The target is a nuclear transport factor 2 family protein from Pseudomonadota.

Target sequence: MYDSKKIIELVERYFDATYRGDVAQLRTVFDARATVVGEVNGQPYFKTIDEYLDGVASRKSPKEIGDNVVMELLALDVQGNIAIAKLHVRMLGFNYYNYFTIIRQRDTWLVITKTLTNVK

Starting minibinder sequence: DDDDDDRLRREYDLRSRRGRDYVLVVTVRREYLDDDDDDDDDDARFEFVATVSPRDGDRPRFIGVGRTPTRDPRVSLEDVAEEALELVRLVLR

Structure prediction before any mutation:
Amino acid sequence: MYDSKKIIELVERYFDATYRGDVAQLRTVFDARATVVGEVNGQPYFKTIDEYLDGVASRKSPKEIGDNVVMELLALDVQGNIAIAKLHVRMLGFNYYNYFTIIRQRDTWLVITKTLTNVK
Amino acid sequence: DDDDDDRLRREYDLRSRRGRDYVLVVTVRREYLDDDDDDDDDDARFEFVATVSPRDGDRPRFIGVGRTPTRDPRVSLEDVAEEALELVRLVLR
């Protein structure tokens, strides 16, 4: 229960930072070794966390353009020191699904992999 | 109702901040910690499964699975279900 709350708060911090385009806050969500992988518009996508955050910094945020977003946690499964989370994020004209793999480092939960796709 | 001392099922009616109605079904199950040591009788771990669905829909809005790391023998199955309810309230908007 205690760990589930921390992971829900981690996901909510991801949502808020993404909405505002806050790179400093967004960096606190991810392990420094994290990768962002999957596909966008059917094309393979692979970025280190630094490359991903550079992309966030280089574009207008949903907040800046007044975007109507959907950001929902769909599923959570916590087992020992690992977890998965399934997210639905509609923003900036894309309908994303993100699967997070999450690990505990000391007393901190961090995303180690964001796997994404967009669908119509 | 649950007729097993190691299992509990609860339903809750929920309303999101946006005014949509949901049903939460929580099942809680006691997990025994067997370390070959009698002092582990006070260490209870519970597994919960929480499923949130729109009242009139057939697709879940949220599914949560988790285990509590409690060591307090006074924690009941009901306490775990209530904690799961509070977690779901954080998830719903």

All structures and changes in binding described here are computed predictions, not measurements.

## Step 1: V65F

The binder bearing V65F is predicted to stick to the target about as well as the starting design, which remains the current lead. On binder strand 4, both valine and phenylalanine form backbone hydrogen bonds with target L76 and V78 and rest against D77. Backbone pairing needs no particular side chain, which may explain the tolerance.

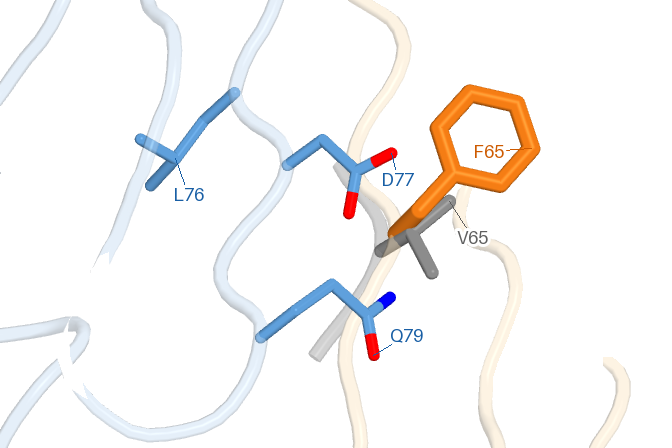
V65F beside target L76, D77 and Q79, with the old side chain gray, the new one orange and target residues blue. Each close-up shows one of several predicted models, with close polar atoms joined by dashes; the text counts only contacts that most of the models share.

## Step 2: R61L

The R61L variant's computed affinity is far lower than the current lead's. Binder R61, on strand 4, lies against target E72, forms a salt bridge with it and hydrogen-bonds to the backbone of L73. A leucine side chain can make neither polar interaction, a likely reason that no reliable bound arrangement emerges. R61 stays.

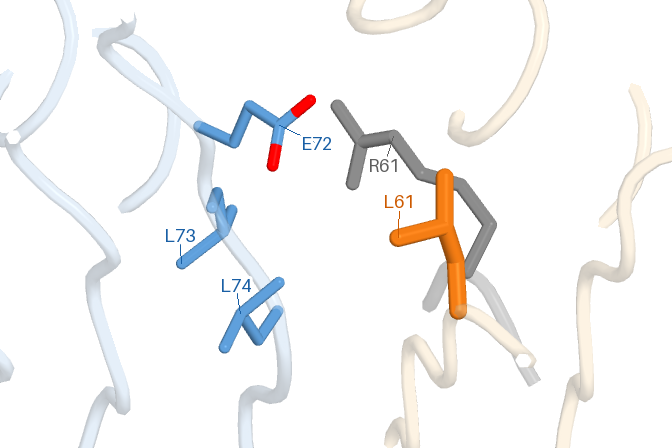
R61L with target E72, L73 and L74.

## Step 3: R61G, E83S, V91A

This variant looks like a much worse binder in the prediction and is dropped. Glycine removes the side chain that pairs with target E72, while the helix substitutions shorten residues that touched target M1, I8 and L73. The binder cannot be placed with confidence. Given step 2, losing R61 could be explanation enough.

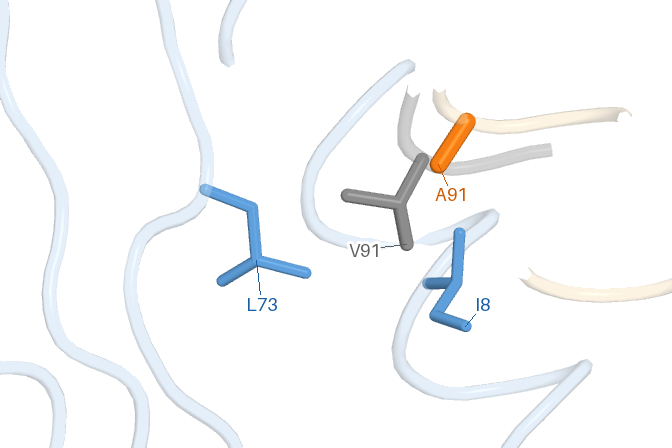
V91A near target I8 and L73, with the variant laid onto the earlier design's pose.

## Step 4: T68V, L87N, V91D

The predicted call on these substitutions: they greatly reduce binding. In the current lead, loop residue T68 touches target M1, helix residue L87 covers target M1, S4, K5 and I8, and binder V91 meets target I8 and L73. Burying an amide and a charge against this largely nonpolar surface is probably costly, although the new contacts are uncertain. None is kept.

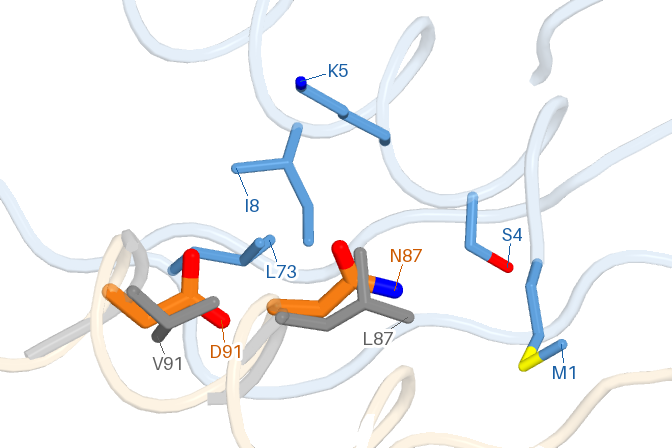
L87N and V91D, overlaid on the earlier pose, with target M1, S4, K5, I8 and L73.

## Step 5: R61H, R67Y, R93Y

The binder bearing this trio is expected to hold the target far more weakly, so the current lead stands. Binder R61 and R93 formed salt bridges with target E72 and E12, and binder R67 hydrogen-bonded to target Q79. The variant has no dependable pose. Tyrosine and mostly neutral histidine presumably complement the acidic residues poorly.

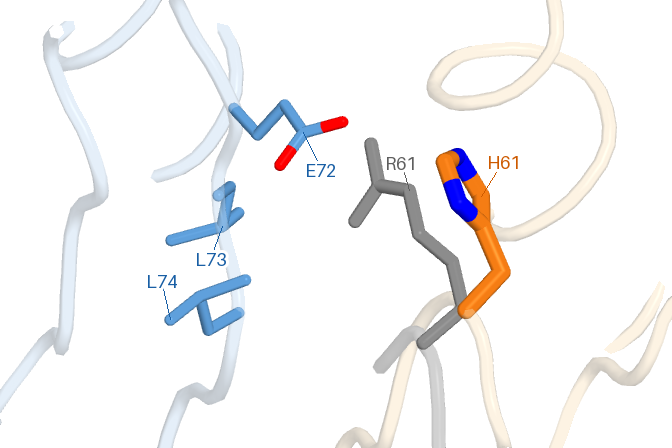
R61H with target E72, L73 and L74.

## Step 6: F62I, G64F, T68N

Modelled affinity is far lower with these substitutions, and they are discarded. On strand 4, binder F62 spanned target L73 through L76 and G64 only grazed L76, while binder T68 met target M1. Moving the aromatic bulk along the strand may spoil the fit, but without a trustworthy complex the cause stays open.

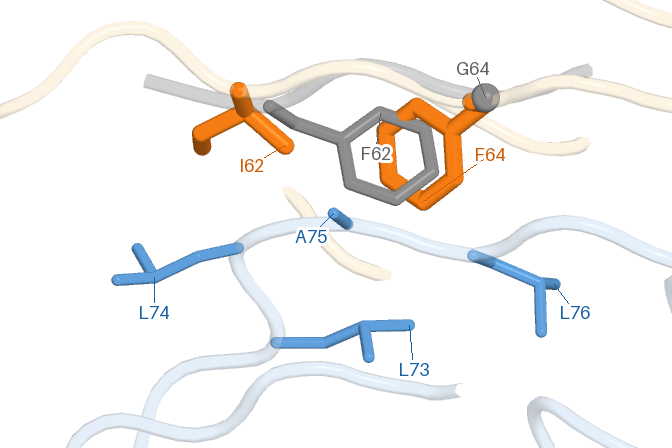
F62I and G64F with target L73, L74, A75 and L76.

## Step 7: R61I, T68D, R93K

As modelled, this variant looks like a far worse binder and is set aside. Binder I61 merely brushes target L73 and L74, giving up the E72 salt bridge. Binder D68 adds a hydrogen bond to the backbone of target M1 but brings its negative charge close to D3. Binder K93 preserves the bridge to target E12, while R67 loses its bond to target Q79. Lost polar contacts and repulsion plausibly outweigh the gain.

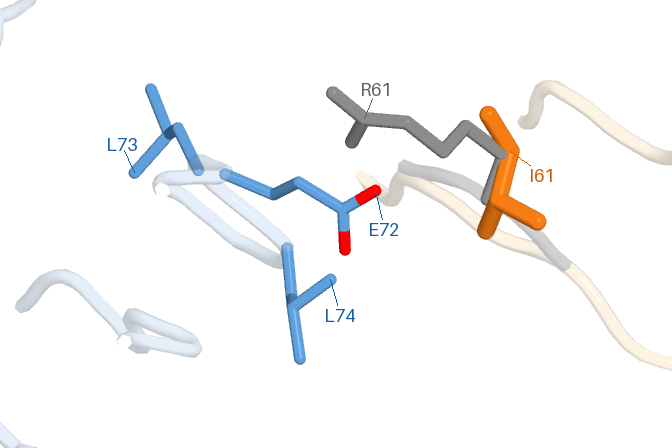
R61I with target E72, L73 and L74.

## Step 8: G64L

The predicted call on G64L: it enhances binding. Where glycine hardly reached target L76, leucine packs against it. Elsewhere, binder R67 settles against target Q79, and binder L90 against target I8. The new hydrophobic side chain probably fills space left empty beside strand 4. This variant becomes the current lead.

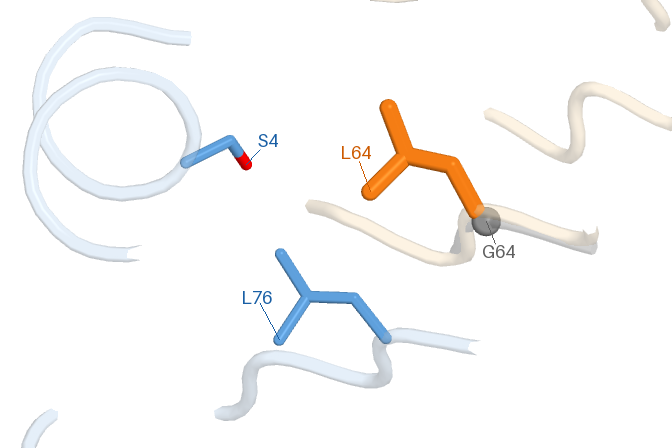
G64L with target S4 and L76.

## Step 9: F62L, L64K, V65L

The binder bearing these strand 4 substitutions is predicted to stick far less well than the current lead, which is retained. The replaced residues lay along target L73 through D77, and the variant finds no convincing pose. Lysine is a reasonable suspect, since it puts a charge where leucine met target L76, but its effect is not isolated.

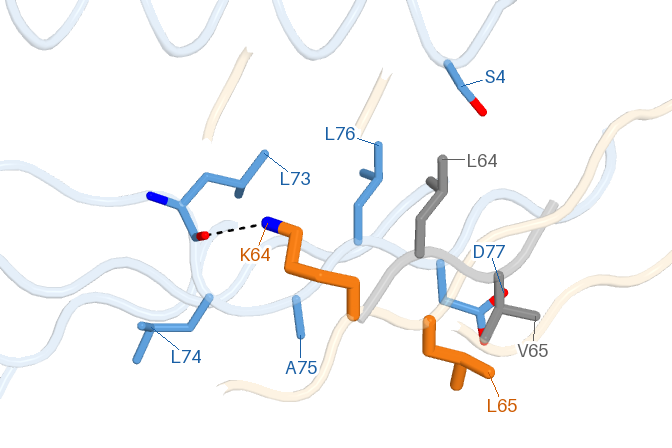
V65L and L64K with target S4 and L73 through D77.

## Step 10: F48E, I63A, L64V

This variant's computed affinity falls far below the current lead's, and it is dropped. Binder F48, on strand 3, rested on target M1, which glutamate scarcely reaches. Binder A63 keeps the backbone bonds to target L74 and L76, and V64 still touches L76. Binder L90 trades target I8 for K5. Strand pairing survives, so thinner hydrophobic packing may account for the loss.

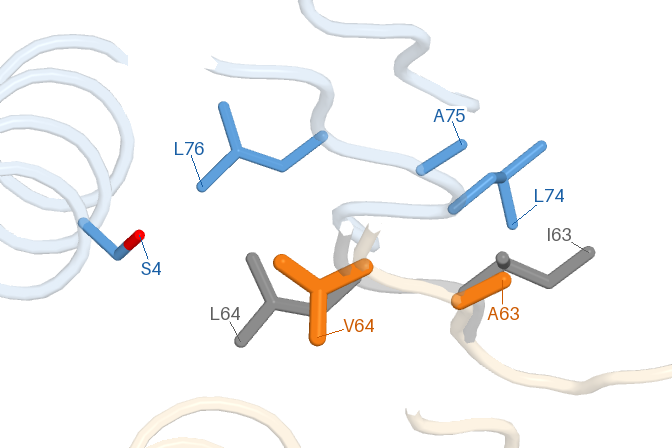
I63A and L64V with target S4, L74, A75 and L76.

## Step 11: F48D, F62Y, T68S

In the prediction, this variant looks like a much poorer binder and is not kept. Binder F48 and T68 both contacted target M1, and binder F62 lay across target L73 through L76. A carboxylate near methionine and a hydroxyl among leucines may both be unfavorable, though the complex is too uncertain to show this.

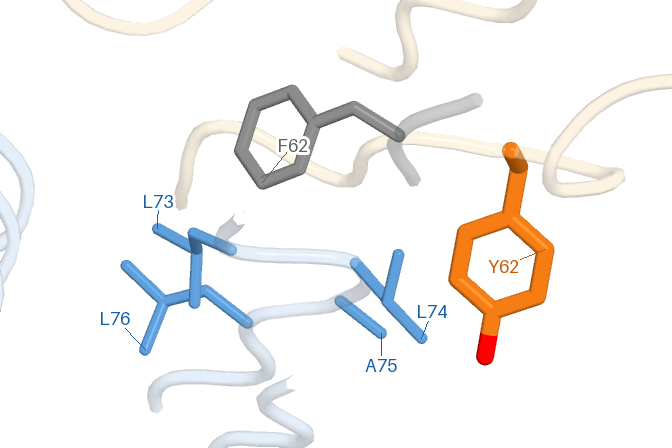
F62Y, overlaid on the earlier pose, with target L73 through L76.

## Step 12: F62L, V65S, V91A

The predicted call on this set: it improves binding, and all three substitutions enter the current lead. Binder L62 retains target L73 and L74 but releases A75 and L76. Binder S65 keeps its backbone pairing and now hydrogen-bonds to target D77, a natural partner for a hydroxyl. Binder A91 holds target I8 but no longer L73. Binder R67 also gains a backbone bond with target V78, and binder V80 reaches target M1.

Smaller side chains may let the strands pair further along, though no single substitution can be credited. F62L and V91A both appeared in losing sets, so a poor combination does not condemn each member.

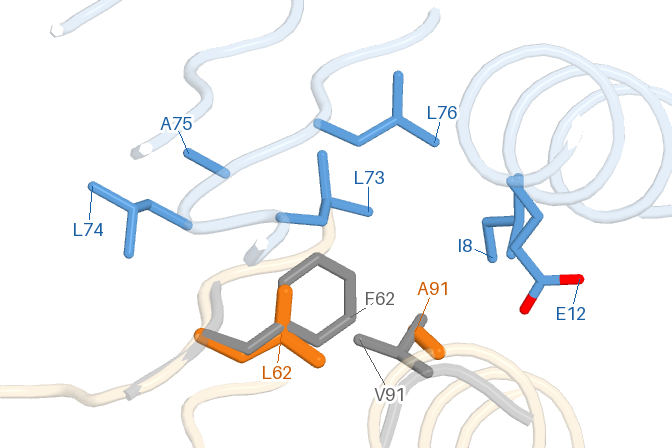
F62L and V91A with target I8, E12 and L73 through L76.

## Step 13: F48N, L62M, L64S

The binder bearing these changes is expected to grip far more weakly, leaving the current lead in place. Binder N48 loses target M1, M62 keeps only target L73, and S64 just skims target L76. Binder R93 picks up target F15, but the new R67 and V80 contacts from step 12 vanish. Reduced nonpolar packing is a likely cause.

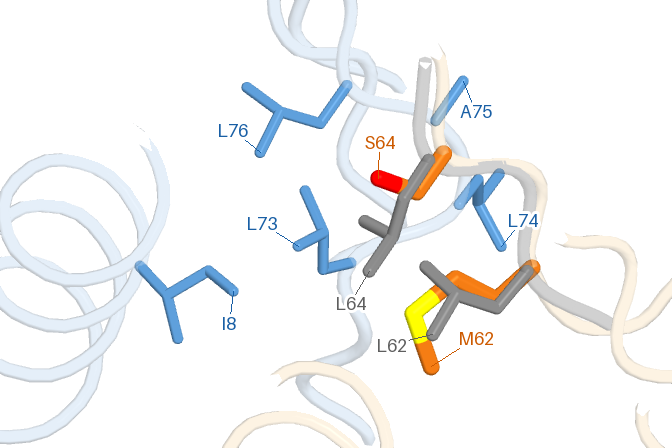
L62M and L64S with target I8 and L73 through L76.

## Step 14: L64R, E83R, A91S

Predicted affinity for the target is far lower, and the variant is discarded. Binder L64, E83 and A91 touched target L76, M1 and I8, respectively, all hydrophobic residues. Bulky, charged arginines and a polar serine seem poor partners for them, although no reliable structure is available to confirm it.

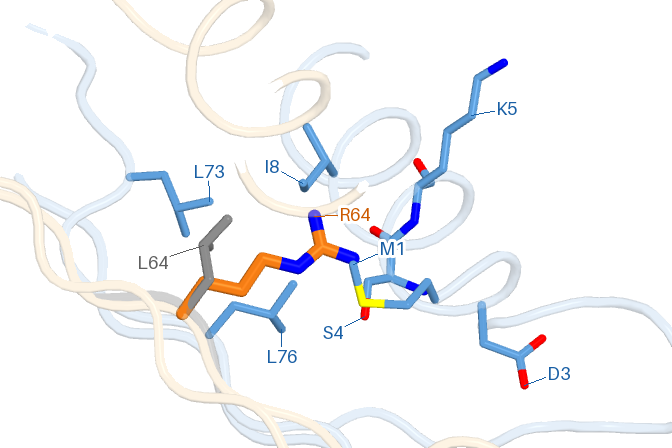
L64R, overlaid on the earlier pose, with target residues including S4, I8, L73 and L76.

## Step 15: E83I, A84G, L87Y

As computed, this helix variant looks like a worse binder and is not carried forward. Binder I83 still meets target M1, G84 loses a marginal touch there, and Y87 keeps only target I8. Binder L64 gains I8 as binder L90 and A91 lose it. Binder D79 reaches target M1 and binder E86 forms a salt bridge with target K5, but the backbone bond from binder R67 to target V78 goes. The reshuffling suggests a less favorably seated helix.

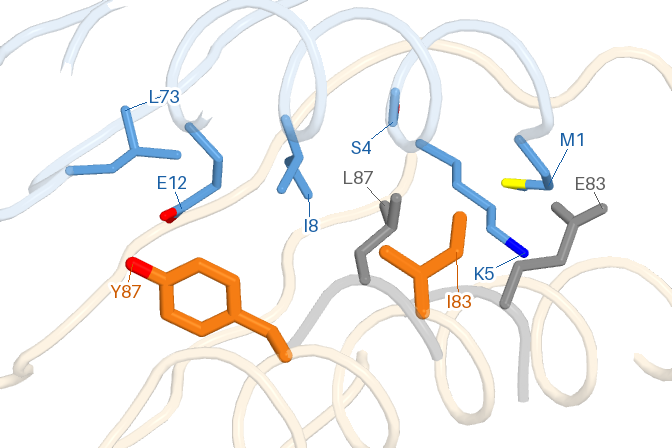
L87Y and E83I with target M1, S4, K5, I8, E12 and L73, with the old binder laid onto the new pose.

## Step 16: L62V, L64M, A91G

The predicted call here: binding is sharply reduced, and the current lead stays. The original side chains contacted target L73, L74, L76 and I8, while the variant cannot be positioned reliably. Since no charge is added, altered shape may matter, as may glycine's tendency to loosen a helix.

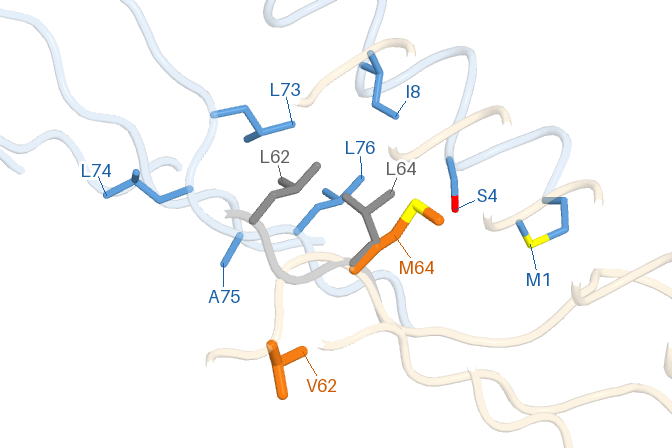
L64M and L62V with target M1, S4, I8 and L73 through L76.

## Step 17: R61H, S65R, E83F

The binder bearing this combination is predicted to stick far less well and is dropped. Binder H61 only grazes target E72, L73 and L74. Binder R65 forms a salt bridge with target D77, and binder F83 stays on target M1. Binder F48 and L87 lose M1, and the R67 backbone switches from target V78 to M1. The new salt bridge apparently cannot offset these losses.

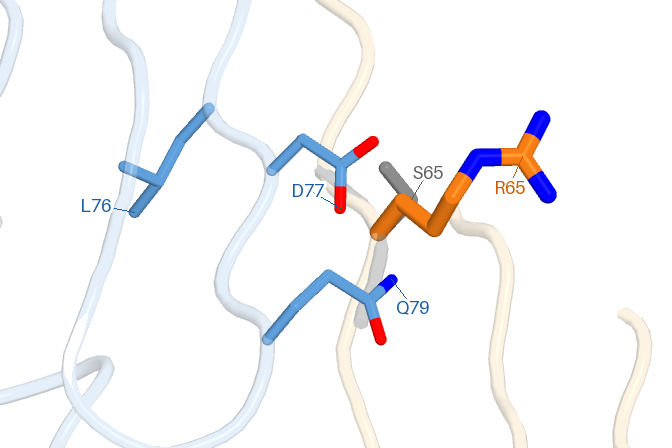
S65R with target L76, D77 and Q79.

## Step 18: L62F, I63V, S65R

This variant's modelled affinity is lower, so the current lead is unchanged. Binder F62 regains target A75 and L76, and binder V63 and R65 maintain their backbone pairing. R65 leans on target D77 without serine's hydrogen bond, and binder R67 loses its backbone bond to target V78. Those bonds may be worth more than the broader packing.

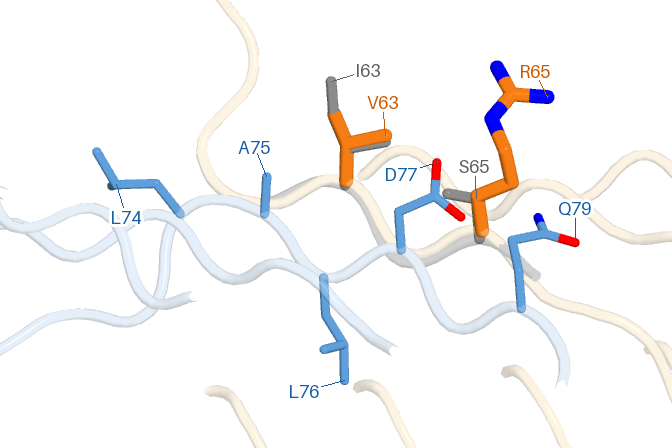
S65R and I63V with target L74 through D77 and Q79.

## Step 19: D41A, R67T, V75T

In the prediction, this variant looks like a better binder and becomes the current lead. On strand 4, T67 keeps the backbone bond with target V78 and a hydrogen bond to Q79, without arginine's packing on Q79. Binder loop positions 41 and 75 have no persistent target contact before or after, and binder V80 loses target M1. The contacts do not explain the gain.

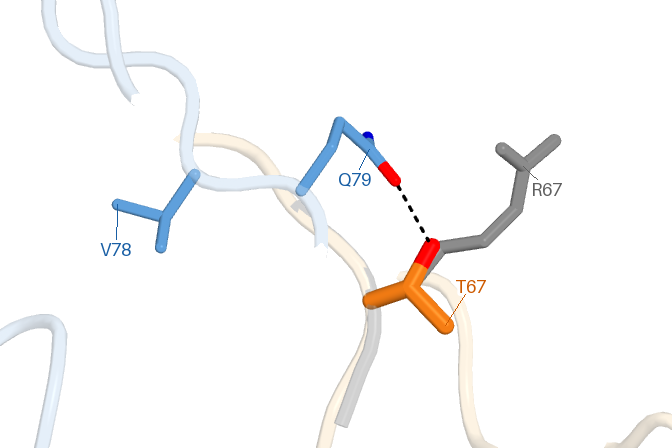
R67T with target V78 and Q79.

## The overall best design

The step 19 design is the best overall and is predicted to bind far better than the start, with a confidently modelled interface. It carries D41A, F62L, G64L, V65S, R67T, V75T and V91A.

Final sequence: DDDDDDRLRREYDLRSRRGRDYVLVVTVRREYLDDDDDDDADDARFEFVATVSPRDGDRPRLILSGTTPTRDPRTSLEDVAEEALELVRLALR

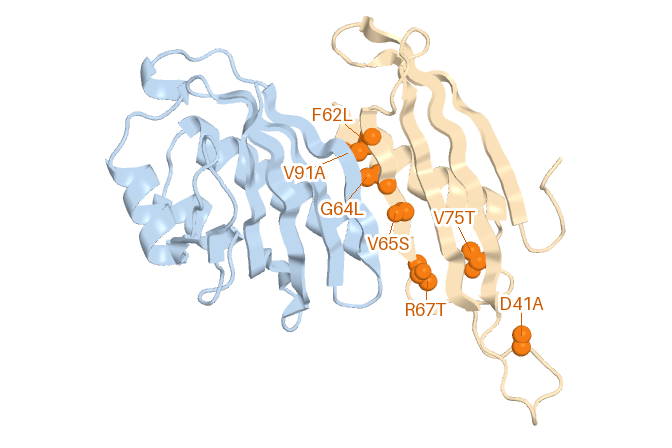
The final complex, with the target pale blue, the binder pale orange and side chains that differ from the start as orange spheres.

## What this target wants

The predictions favor a binder strand whose backbone, at positions 63, 65 and 67, pairs with target L74, L76 and V78. Single substitutions support two side chains on that strand: arginine at 61, facing target E72, and leucine at 64, against target L76. Combined substitutions support leucine at 62 and small hydroxyl residues at 65 and 67, beside target D77 and Q79.

They also favor compact nonpolar helix residues, binder L87, L90 and A91, around target I8, with binder F48, T68, E83 and L87 surrounding target M1. The clearest thing to avoid is replacing R61, since every variant lacking it is predicted to bind far worse. Charged or polar residues at binder positions 48, 64, 87 and 91 also look unfavorable, though that evidence comes only from combinations.